Researcher: The target is an Actinomycetes sigma-70 family RNA polymerase sigma factor, possibly just one domain, and the binder is a nanobody.

Target sequence: MTDALADDSDDPGEDARVCTPSDVAAQYRQHHEWLRKVANRFFDGKRPDLADEAIGLLFAHLLELVEEQKLTDLGEGWRGYLRRAVLNRCVDLVRTEKKTRERFPPGDPEAPRIIDHDPLGDYAAAEDLARRRQGKLNTAVENLSERQVKIVRHVLNGETNKQIGEELGITGQAVGDQLKTIIKKCHEEVTKDE

Starting nanobody: QVQLQESGGGLEQPGGSLRLSCATSGVILRIFQMGWYRQAPGKQRELVATFFGEDIAVYADFVEGRFTISRDNAKNTVYLQMNGLRPEDTAVYYCHANVLPRGGRRPSAYWGQGTQVTVSS

Backbone model:
């Protein structure tokens, strides 16, 4: 059987290499320590369980994409993609925990238990105050509207206000105004009761 | 439902060997990762070795060929053979799994309680 020179493409450079499970494992080996730092910083070091879960969700998804032959090698784009993806999983997990708490109020014997404090013990008063402010920041993220969460995700993905506006059907100025509102909400929650 | 139980830790001399075991209970539909982390006093938990996907082993650089991860699929058990032990290997060793349990909608991370490895100088 003879292969024709004019088969399905004259531009073979557009066929990116499909990843194997070994390619995903290499990305994990190279980046997992850094991704743990990224995710733990999102949680202010208070939820290493959620940071690890975010990384697990990300790499399980990548393995599923490899099975479906839908993951191509991103070359130099891997680091940026992985950072954005793990942070999006962190946001998903915070919002999932909020929905669980609203569905199972504290004191409900059927409710899952949620641990949201640092178990490492007591620290100086200044460190204790900083921890309380970071806990309030996590609460502020939980209380953002769906639109505000979407804006935060796009900013975390490295998009400009103009790009975000184009995706959301609003102006880049309107995105900037929403970011000011988000920052104000976070600041108010962080300084609450001070 | 999914639980991990480590065993095999203990006290050893420099240059000695230990074999850690991690038994899994509960019904698992799919394993994405299964392996070992460690945490020394005052340090953050760090990867030692893990199976990634079905059979790809990933090792941290500090292992330097001294440790070997293996598993027995019939027993749902993963092992860490630790040779050439050094005092800096002293840590609590945790079994870790990223799996889809039966009845689960998404992968979840599971950790054992840890087993102490001490290498005296």
């Amino acid at each position: 059987m003879t292969d024709a020179l004019a088969d399905d493409s004259d531009d073979p450079g557009e066929d990116a290499r499909v990843c194997t499970p070994s390619d995903v494992a290499a990305q994990y080996r190279q980046h997992h320590e850094w991704l743990r730092k990224v995710a733990n910083r999102f949680f202010d070091g208070k939820r290493p369980d959620l940071a690890d879960e975010a990384i697990g969700l990300l790499f399980a998804h990548l393995l599923e994409l490899v099975e479906e032959q839908k993951l191509t090698d991103l070359g130099e784009g891997w680091r940026g993609y992985l950072r954005r993806a793990v942070l999006n999983r962190c946001v998903d997990l915070v919002r999932t925990e909020k929905k669980t708490r609203e569905r199972f109020p504290p004191g409900d014997p059927e409710a899952p238990r949620i641990i949201d404090h640092d178990p490492l013990g007591d620290y100086a008063a200044a460190e204790d105050l900083a921890r309380r402010r970071q806990g309030k920041l996590n609460t502020a993220v939980e209380n953002l509207s769906e639109r505000q969460v979407k804006i935060v995700r796009h900013v975390l993905n490295g998009e400009t206000n103009k790009q975000i506006g184009e995706e959301l059907g609003i102006t880049g100025q309107a995105v900037g105004d929403q970011l000011k509102t988000i920052i104000k909400k976070c600041h108010e929650e962080v300084t609450k009761d001070e | 439902q999914v639980q991990l139980q480590e065993s095999g830790g203990g006290l050893e001399q420099p240059g000695g060997s230990l074999r850690l075991s991690c038994a899994t209970s509960g019904v698992i539909l799919r394993i994405f990762q299964m392996g070992w982390y460690r945490q020394a006093p005052g340090k953050q938990r760090e990867l030692v070795a893990t199976f990634f996907g079905e059979d790809i082993a990933v090792y941290a650089d500090f292992v330097e060929g001294r440790f070997t991860i293996s598993r027995d699929n019939a027993k749902n058990t993963v092992y860490l053979q630790m040779n050439g032990l050094r005092p800096e290997d002293t840590a609590v060793y945790y079994c870790h799994a990223n799996v889809l349990p039966r009845g689960g909608r998404r992968p979840s991370a599971y950790w054992g309680q840890g087993t102490q490895v001490t290498v005296s100088s």

Where is the site?

Modeller: It is a mostly helical surface, running from target Y28 and R29 across G56, A60 and L63 to the acidic E64 and E67. All structures and binding changes here are computational predictions, not observations. Numbering is sequential along each chain, not an antibody scheme. Mutations are always in the binder, and each design is compared with the template, the best design so far.

Researcher: What does Q33S+T50I do?

Modeller: Predicted binding is weaker. In CDR1, Q33 lies against target Y28 and hydrogen-bonds to it, while the shorter serine holds no steady contact. I50 in CDR2 meets that ring more fully than threonine does, but apparently the added hydrophobic contact is not enough.

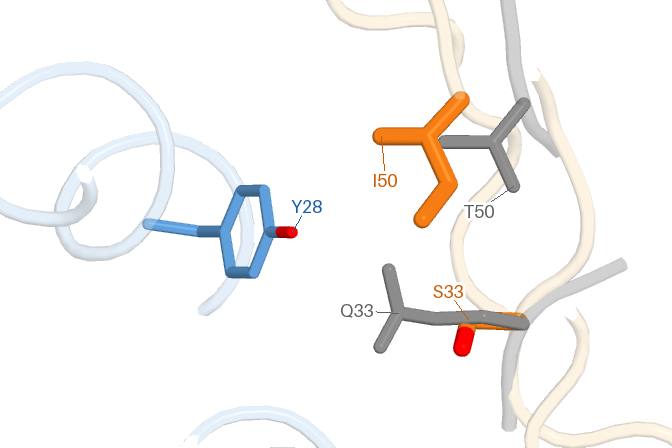
Q33S+T50I near target Y28, with old side chains gray, new ones orange and target residues blue. Throughout, dashed lines are the polar contacts of just the one model drawn; a bond that most other predictions lack is treated as absent in the text.

Researcher: And V58Y+N98Q+P107Y?

Modeller: That is a large predicted loss, with no reliable placement of the binder. In the template, V58 touches target R29, while in CDR3, N98 hydrogen-bonds to the backbone of target G56 and P107 rests on target A60. All three replacements are bigger, so crowding is plausible.

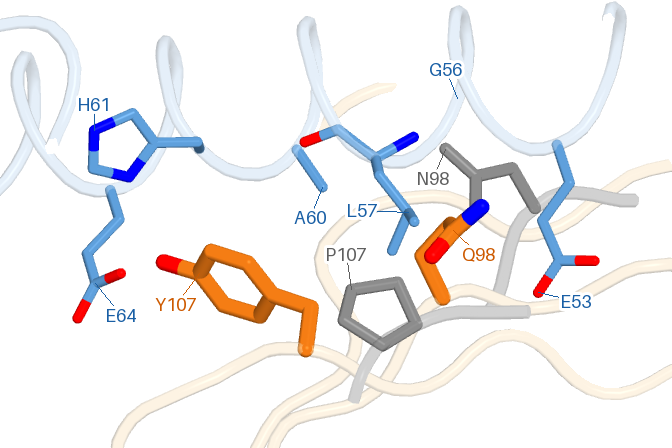
P107Y and N98Q with target G56, L57 and A60.

Researcher: What about N98S alone?

Modeller: It is predicted to bind far worse. The model cannot settle on a pose, so this position matters by itself. Serine is probably too small either to reach the backbone of target G56 or to cover the surface that glycine leaves open.

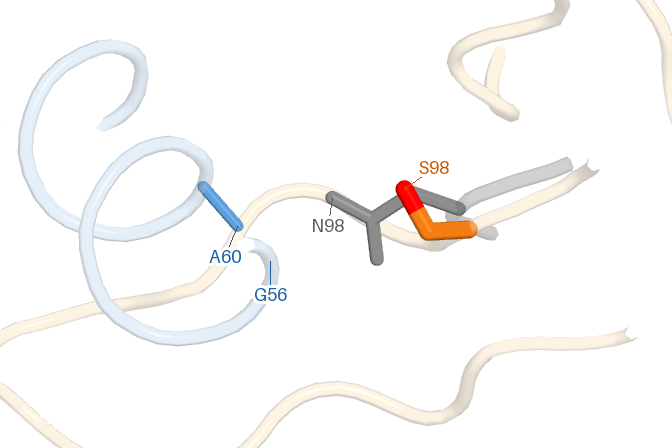
N98S, laid onto the template's pose, beside target G56 and A60.

Researcher: How does F32Y+I56T+L100R fare?

Modeller: The modelled interface improves, and this becomes the template. Y32 in CDR1 keeps phenylalanine's contacts with target A60, L63 and E64, and its hydroxyl adds a hydrogen bond to E64. In CDR3, R100 forms a salt bridge with the same glutamate, where leucine had no lasting contact. T56 in CDR2 retains target P21 but lets go of S22.

The pose shifts too, bringing binder Q33 against target A60 and L63 and breaking binder Y37's bond to target Y28. Two new partners for E64 are an appealing explanation, though no mutation is isolated.

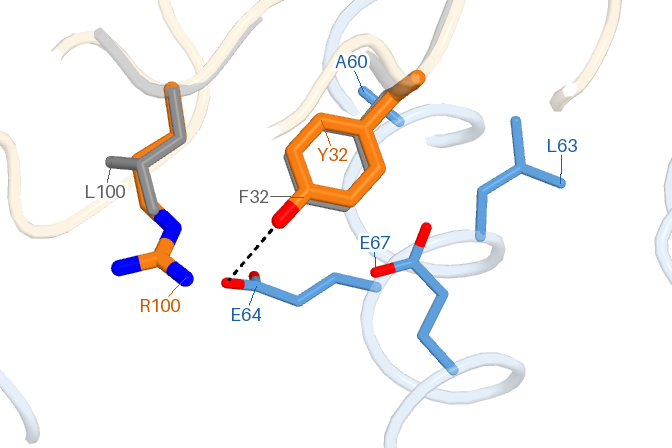
F32Y and L100R near target A60, L63 and E64, with the old binder laid onto the new pose.

Researcher: What follows from Y32L+Q33N+A109Q?

Modeller: Predicted binding is much weaker, and the binder's position becomes uncertain. Leucine cannot supply Y32's hydrogen bond to target E64. Asparagine shortens Q33, which here bonds to the backbone of target G56, and glutamine adds bulk where A109 in CDR3 meets target E53. Any of these could contribute.

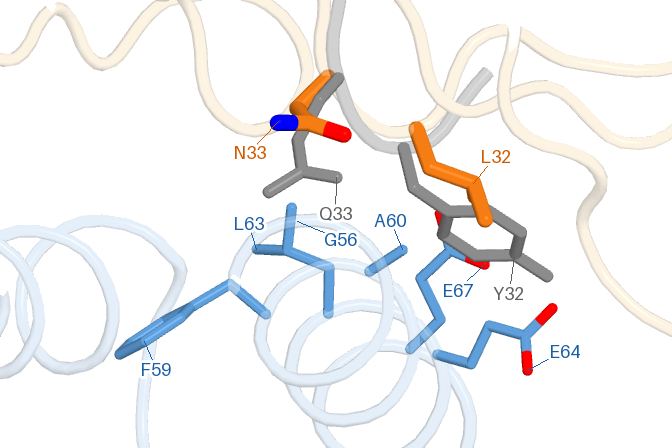
Y32L and Q33N with target G56, A60, L63 and E64.

Researcher: And Y32G+F52N+G53S?

Modeller: The combination is computed to be strongly unfavorable, leaving no dependable pose. It removes both the Y32 ring and the F52 ring, which in CDR2 covers target V24, A25, Y28, F59 and L63. Glycine and asparagine seem poor substitutes on such nonpolar surfaces. Serine also adds a side chain where G53 grazes target L63.

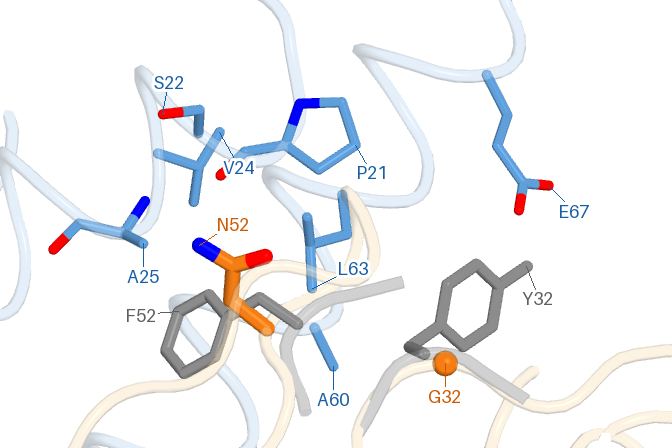
F52N and Y32G, laid onto the template's pose, near target V24, A25, A60 and L63.

Researcher: What happens with F52I+N98T?

Modeller: This is a predicted gain, and both mutations enter the template. I52 touches only target A25 and Y28, and T98 lies against target G56 without asparagine's backbone hydrogen bond. However, the pose shifts: binder Y37 regains its bond to target Y28, T50 meets that ring, and L47 returns to target H32, while Q33 leaves target A60 and L63.

These compact, beta-branched side chains may let the binder seat better. Threonine's methyl group could also provide the coverage that serine lacks at 98.

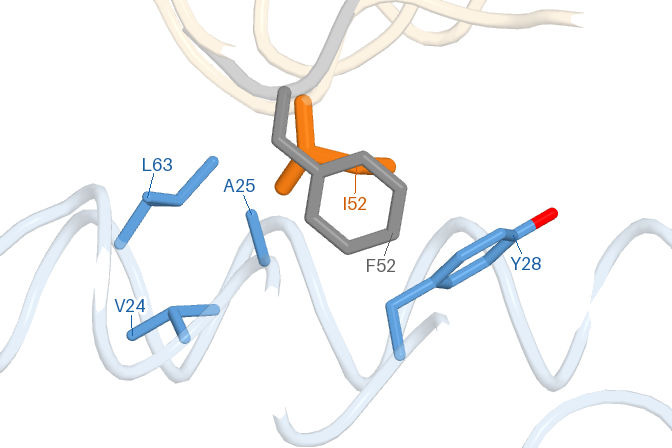
F52I near target V24, A25, Y28 and L63, with the old binder laid onto the new pose.

Researcher: Does I52L make a difference?

Modeller: The modelled interface deteriorates sharply. Leucine touches the same target residues, A25 and Y28, so the contacts do not explain it. Its different branching may fit less well.

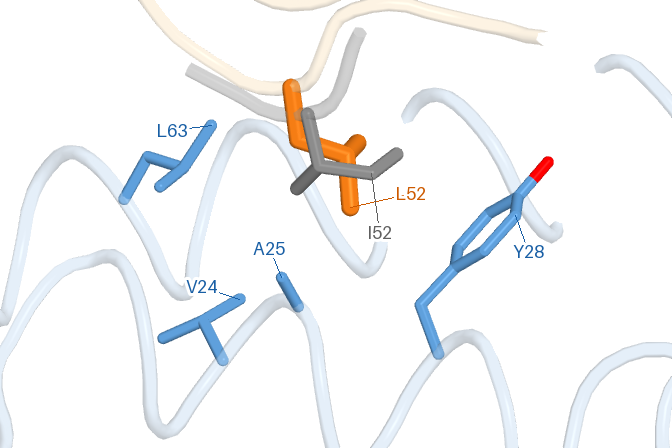
I52L with target V24, A25, Y28 and L63.

Researcher: And I52L+T56I+T98N?

Modeller: Predicted binding is far weaker. In a shifted pose, L52 still meets target A25 and Y28, I56 adds target P21 to threonine's contact with A25, and N98 restores the bond to the backbone of target G56. These extra contacts do not rescue a design carrying I52L, which is costly by itself.

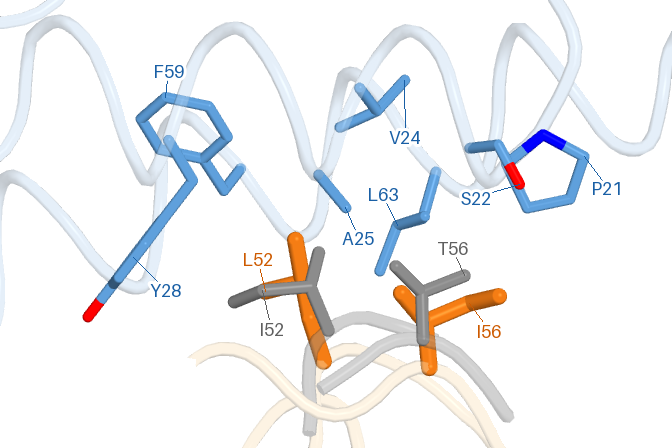
I52L and T56I with target P21, A25 and Y28.

Researcher: What about R30N+Y32R+R106T?

Modeller: It is predicted to bind much worse, with no trustworthy pose. Asparagine gives up the salt bridge from R30 in CDR1 to target E67. Arginine at 32 might suit the nearby acids, but probably covers target A60 and L63 less well than a ring. R106 in CDR3 has no stable contact to lose in this template.

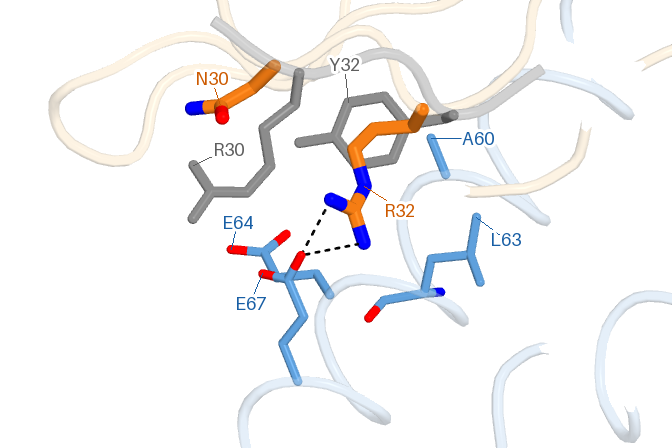
Y32R and R30N with target A60, L63, E64 and E67.

Researcher: How about Y32H+T98Y+S108K?

Modeller: The predicted loss is large, and the model cannot place the binder with confidence. Histidine has less reach toward target E64 than tyrosine, and a ring at 98 may be too bulky against target G56. Lysine also lengthens a CDR3 side chain that only brushes target L57.

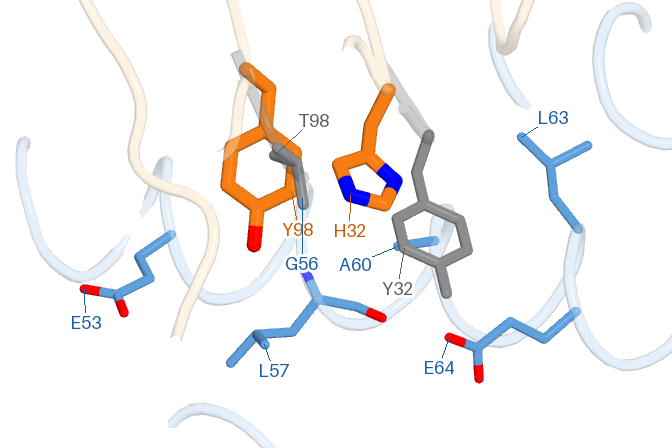
T98Y and Y32H with target G56, L57, A60 and E64.

Researcher: What does P107V+A109K do?

Modeller: Predicted binding is much weaker. In the template, P107 rests on target A60 and E64, and A109 on target E53. The binder now adopts a different pose in which neither replacement holds a contact, so lysine gains no salt bridge to that glutamate. Proline's rigidity or alanine's small size may help this part of CDR3 sit close.

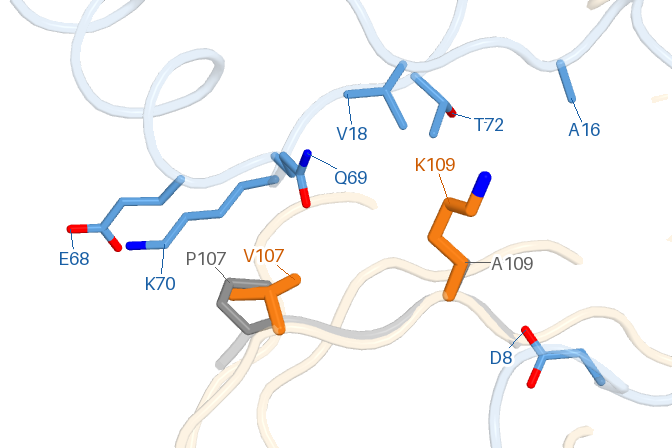
P107V and A109K near target V18, E68, Q69 and K70, with the old binder laid onto the new pose.

Researcher: And Y32A+T50M+I52L?

Modeller: The modelled interface deteriorates badly, and no convincing pose emerges. Alanine removes the ring and hydroxyl facing target A60, L63 and E64, while methionine replaces the compact T50 beside target Y28. With I52L also present, their own effects cannot be judged.

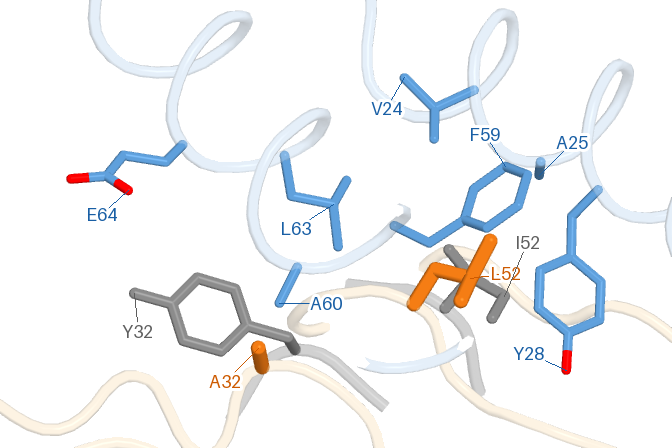
I52L and Y32A with target A25, Y28, A60, L63 and E64.

Researcher: What about G53E?

Modeller: It is computed to be highly unfavorable, leaving the pose unresolved. Binder G53 only just reaches target L63. Glutamate would put bulk and charge beside that hydrophobic residue, and CDR2 may also need glycine's backbone freedom.

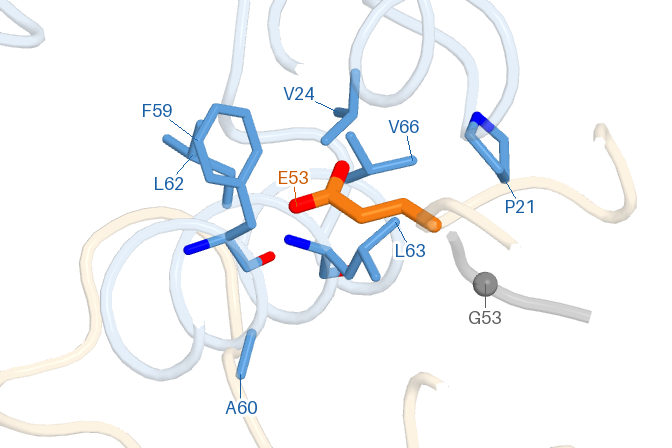
G53E, laid onto the template's pose, near target V24, F59 and L63.

Researcher: And Q33N by itself?

Modeller: Predicted binding is stronger, so N33 joins the template. Here glutamine hydrogen-bonds to target Y28, whereas asparagine bonds to the backbone of target G56. Binder T98 gains contact with target A60, though binder Y37 loses its bond to Y28. The shorter amide seems to fit this pose better. Its earlier loss came with two other mutations and on a different template.

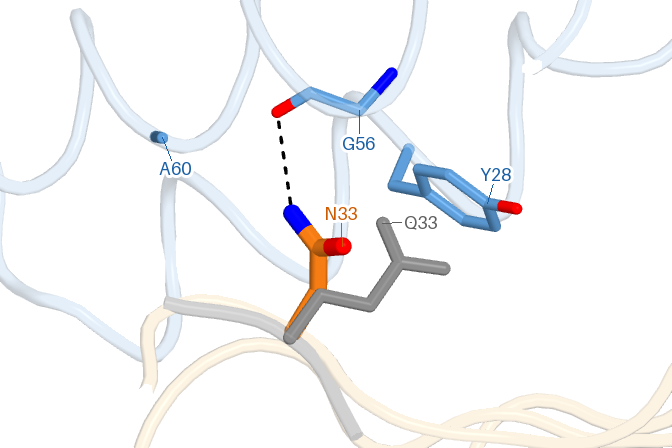
Q33N with target Y28, G56 and A60.

Researcher: What comes of L29S+A109S?

Modeller: Predicted binding is essentially unchanged, and the template stays. Neither leucine nor serine at 29 in CDR1 engages the target steadily. S109 touches target E53 as alanine does, suggesting that another small side chain is tolerated there.

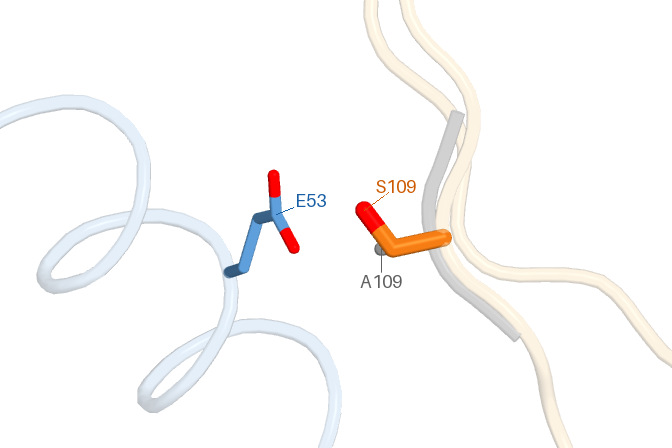
A109S beside target E53.

Researcher: How does Y32M+H96F+T98L fare?

Modeller: It is predicted to bind far worse. M32 keeps only target A60, losing L63 and the bond to E64. L98 touches target G56 and L57 but loses A60, and F96 in CDR3 skims target D52 and E53 just as histidine does. The pose shifts and binder N33's backbone hydrogen bond disappears, so these nonpolar replacements seem to cost both fit and polar anchoring.

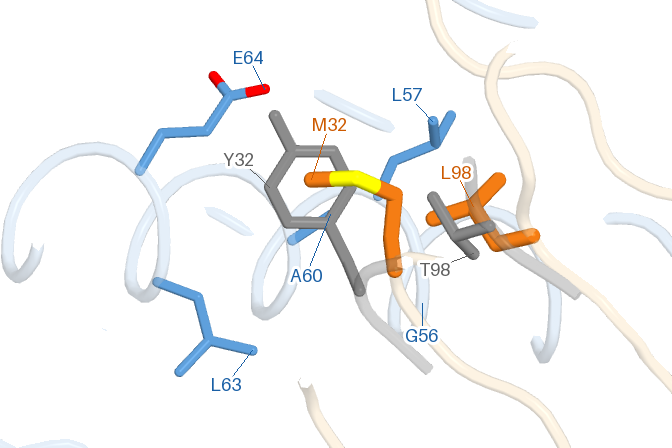
Y32M and T98L with target G56, L57, A60, L63 and E64.

Researcher: Which design is best overall?

Modeller: The one carrying F32Y+Q33N+F52I+I56T+N98T+L100R. It is predicted to bind far better than the start, with a confidently modelled interface.

Final sequence: QVQLQESGGGLEQPGGSLRLSCATSGVILRIYNMGWYRQAPGKQRELVATFIGEDTAVYADFVEGRFTISRDNAKNTVYLQMNGLRPEDTAVYYCHATVRPRGGRRPSAYWGQGTQVTVSS

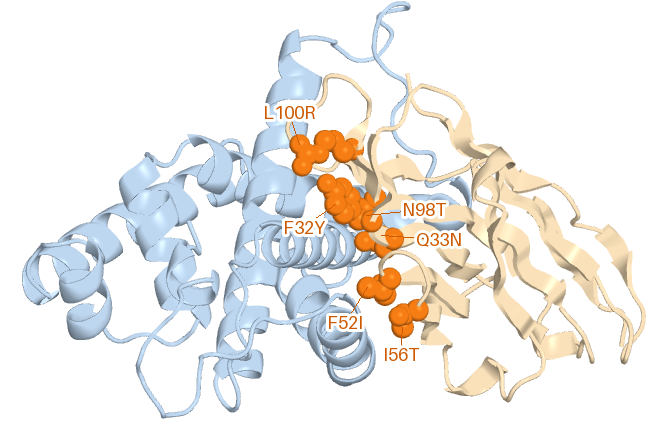
The final complex, with the target pale blue, the binder pale orange and side chains that differ from the start as orange spheres.

Researcher: So what does this target want from a binder?

Modeller: The predictions favor tyrosine at binder 32, covering target A60 and L63 while bonding to E64, with R30 pairing with target E67. R100 is carried along, but its salt bridge does not persist in the final model. Near target G56, they favor a short amide at 33 and compact threonine at 98. Around target A25 and Y28, they favor isoleucine at 52, alongside L47, T50, T56 and V58. P107, a small residue at 109 and framework W111 complete the contact, the latter two at target E53.

The predictions argue most directly against leucine at 52, glutamate at 53 and serine at 98, each costly alone. Replacing Y32, putting bulk at 98 and changing P107 also look risky, although that evidence comes only from combined mutations.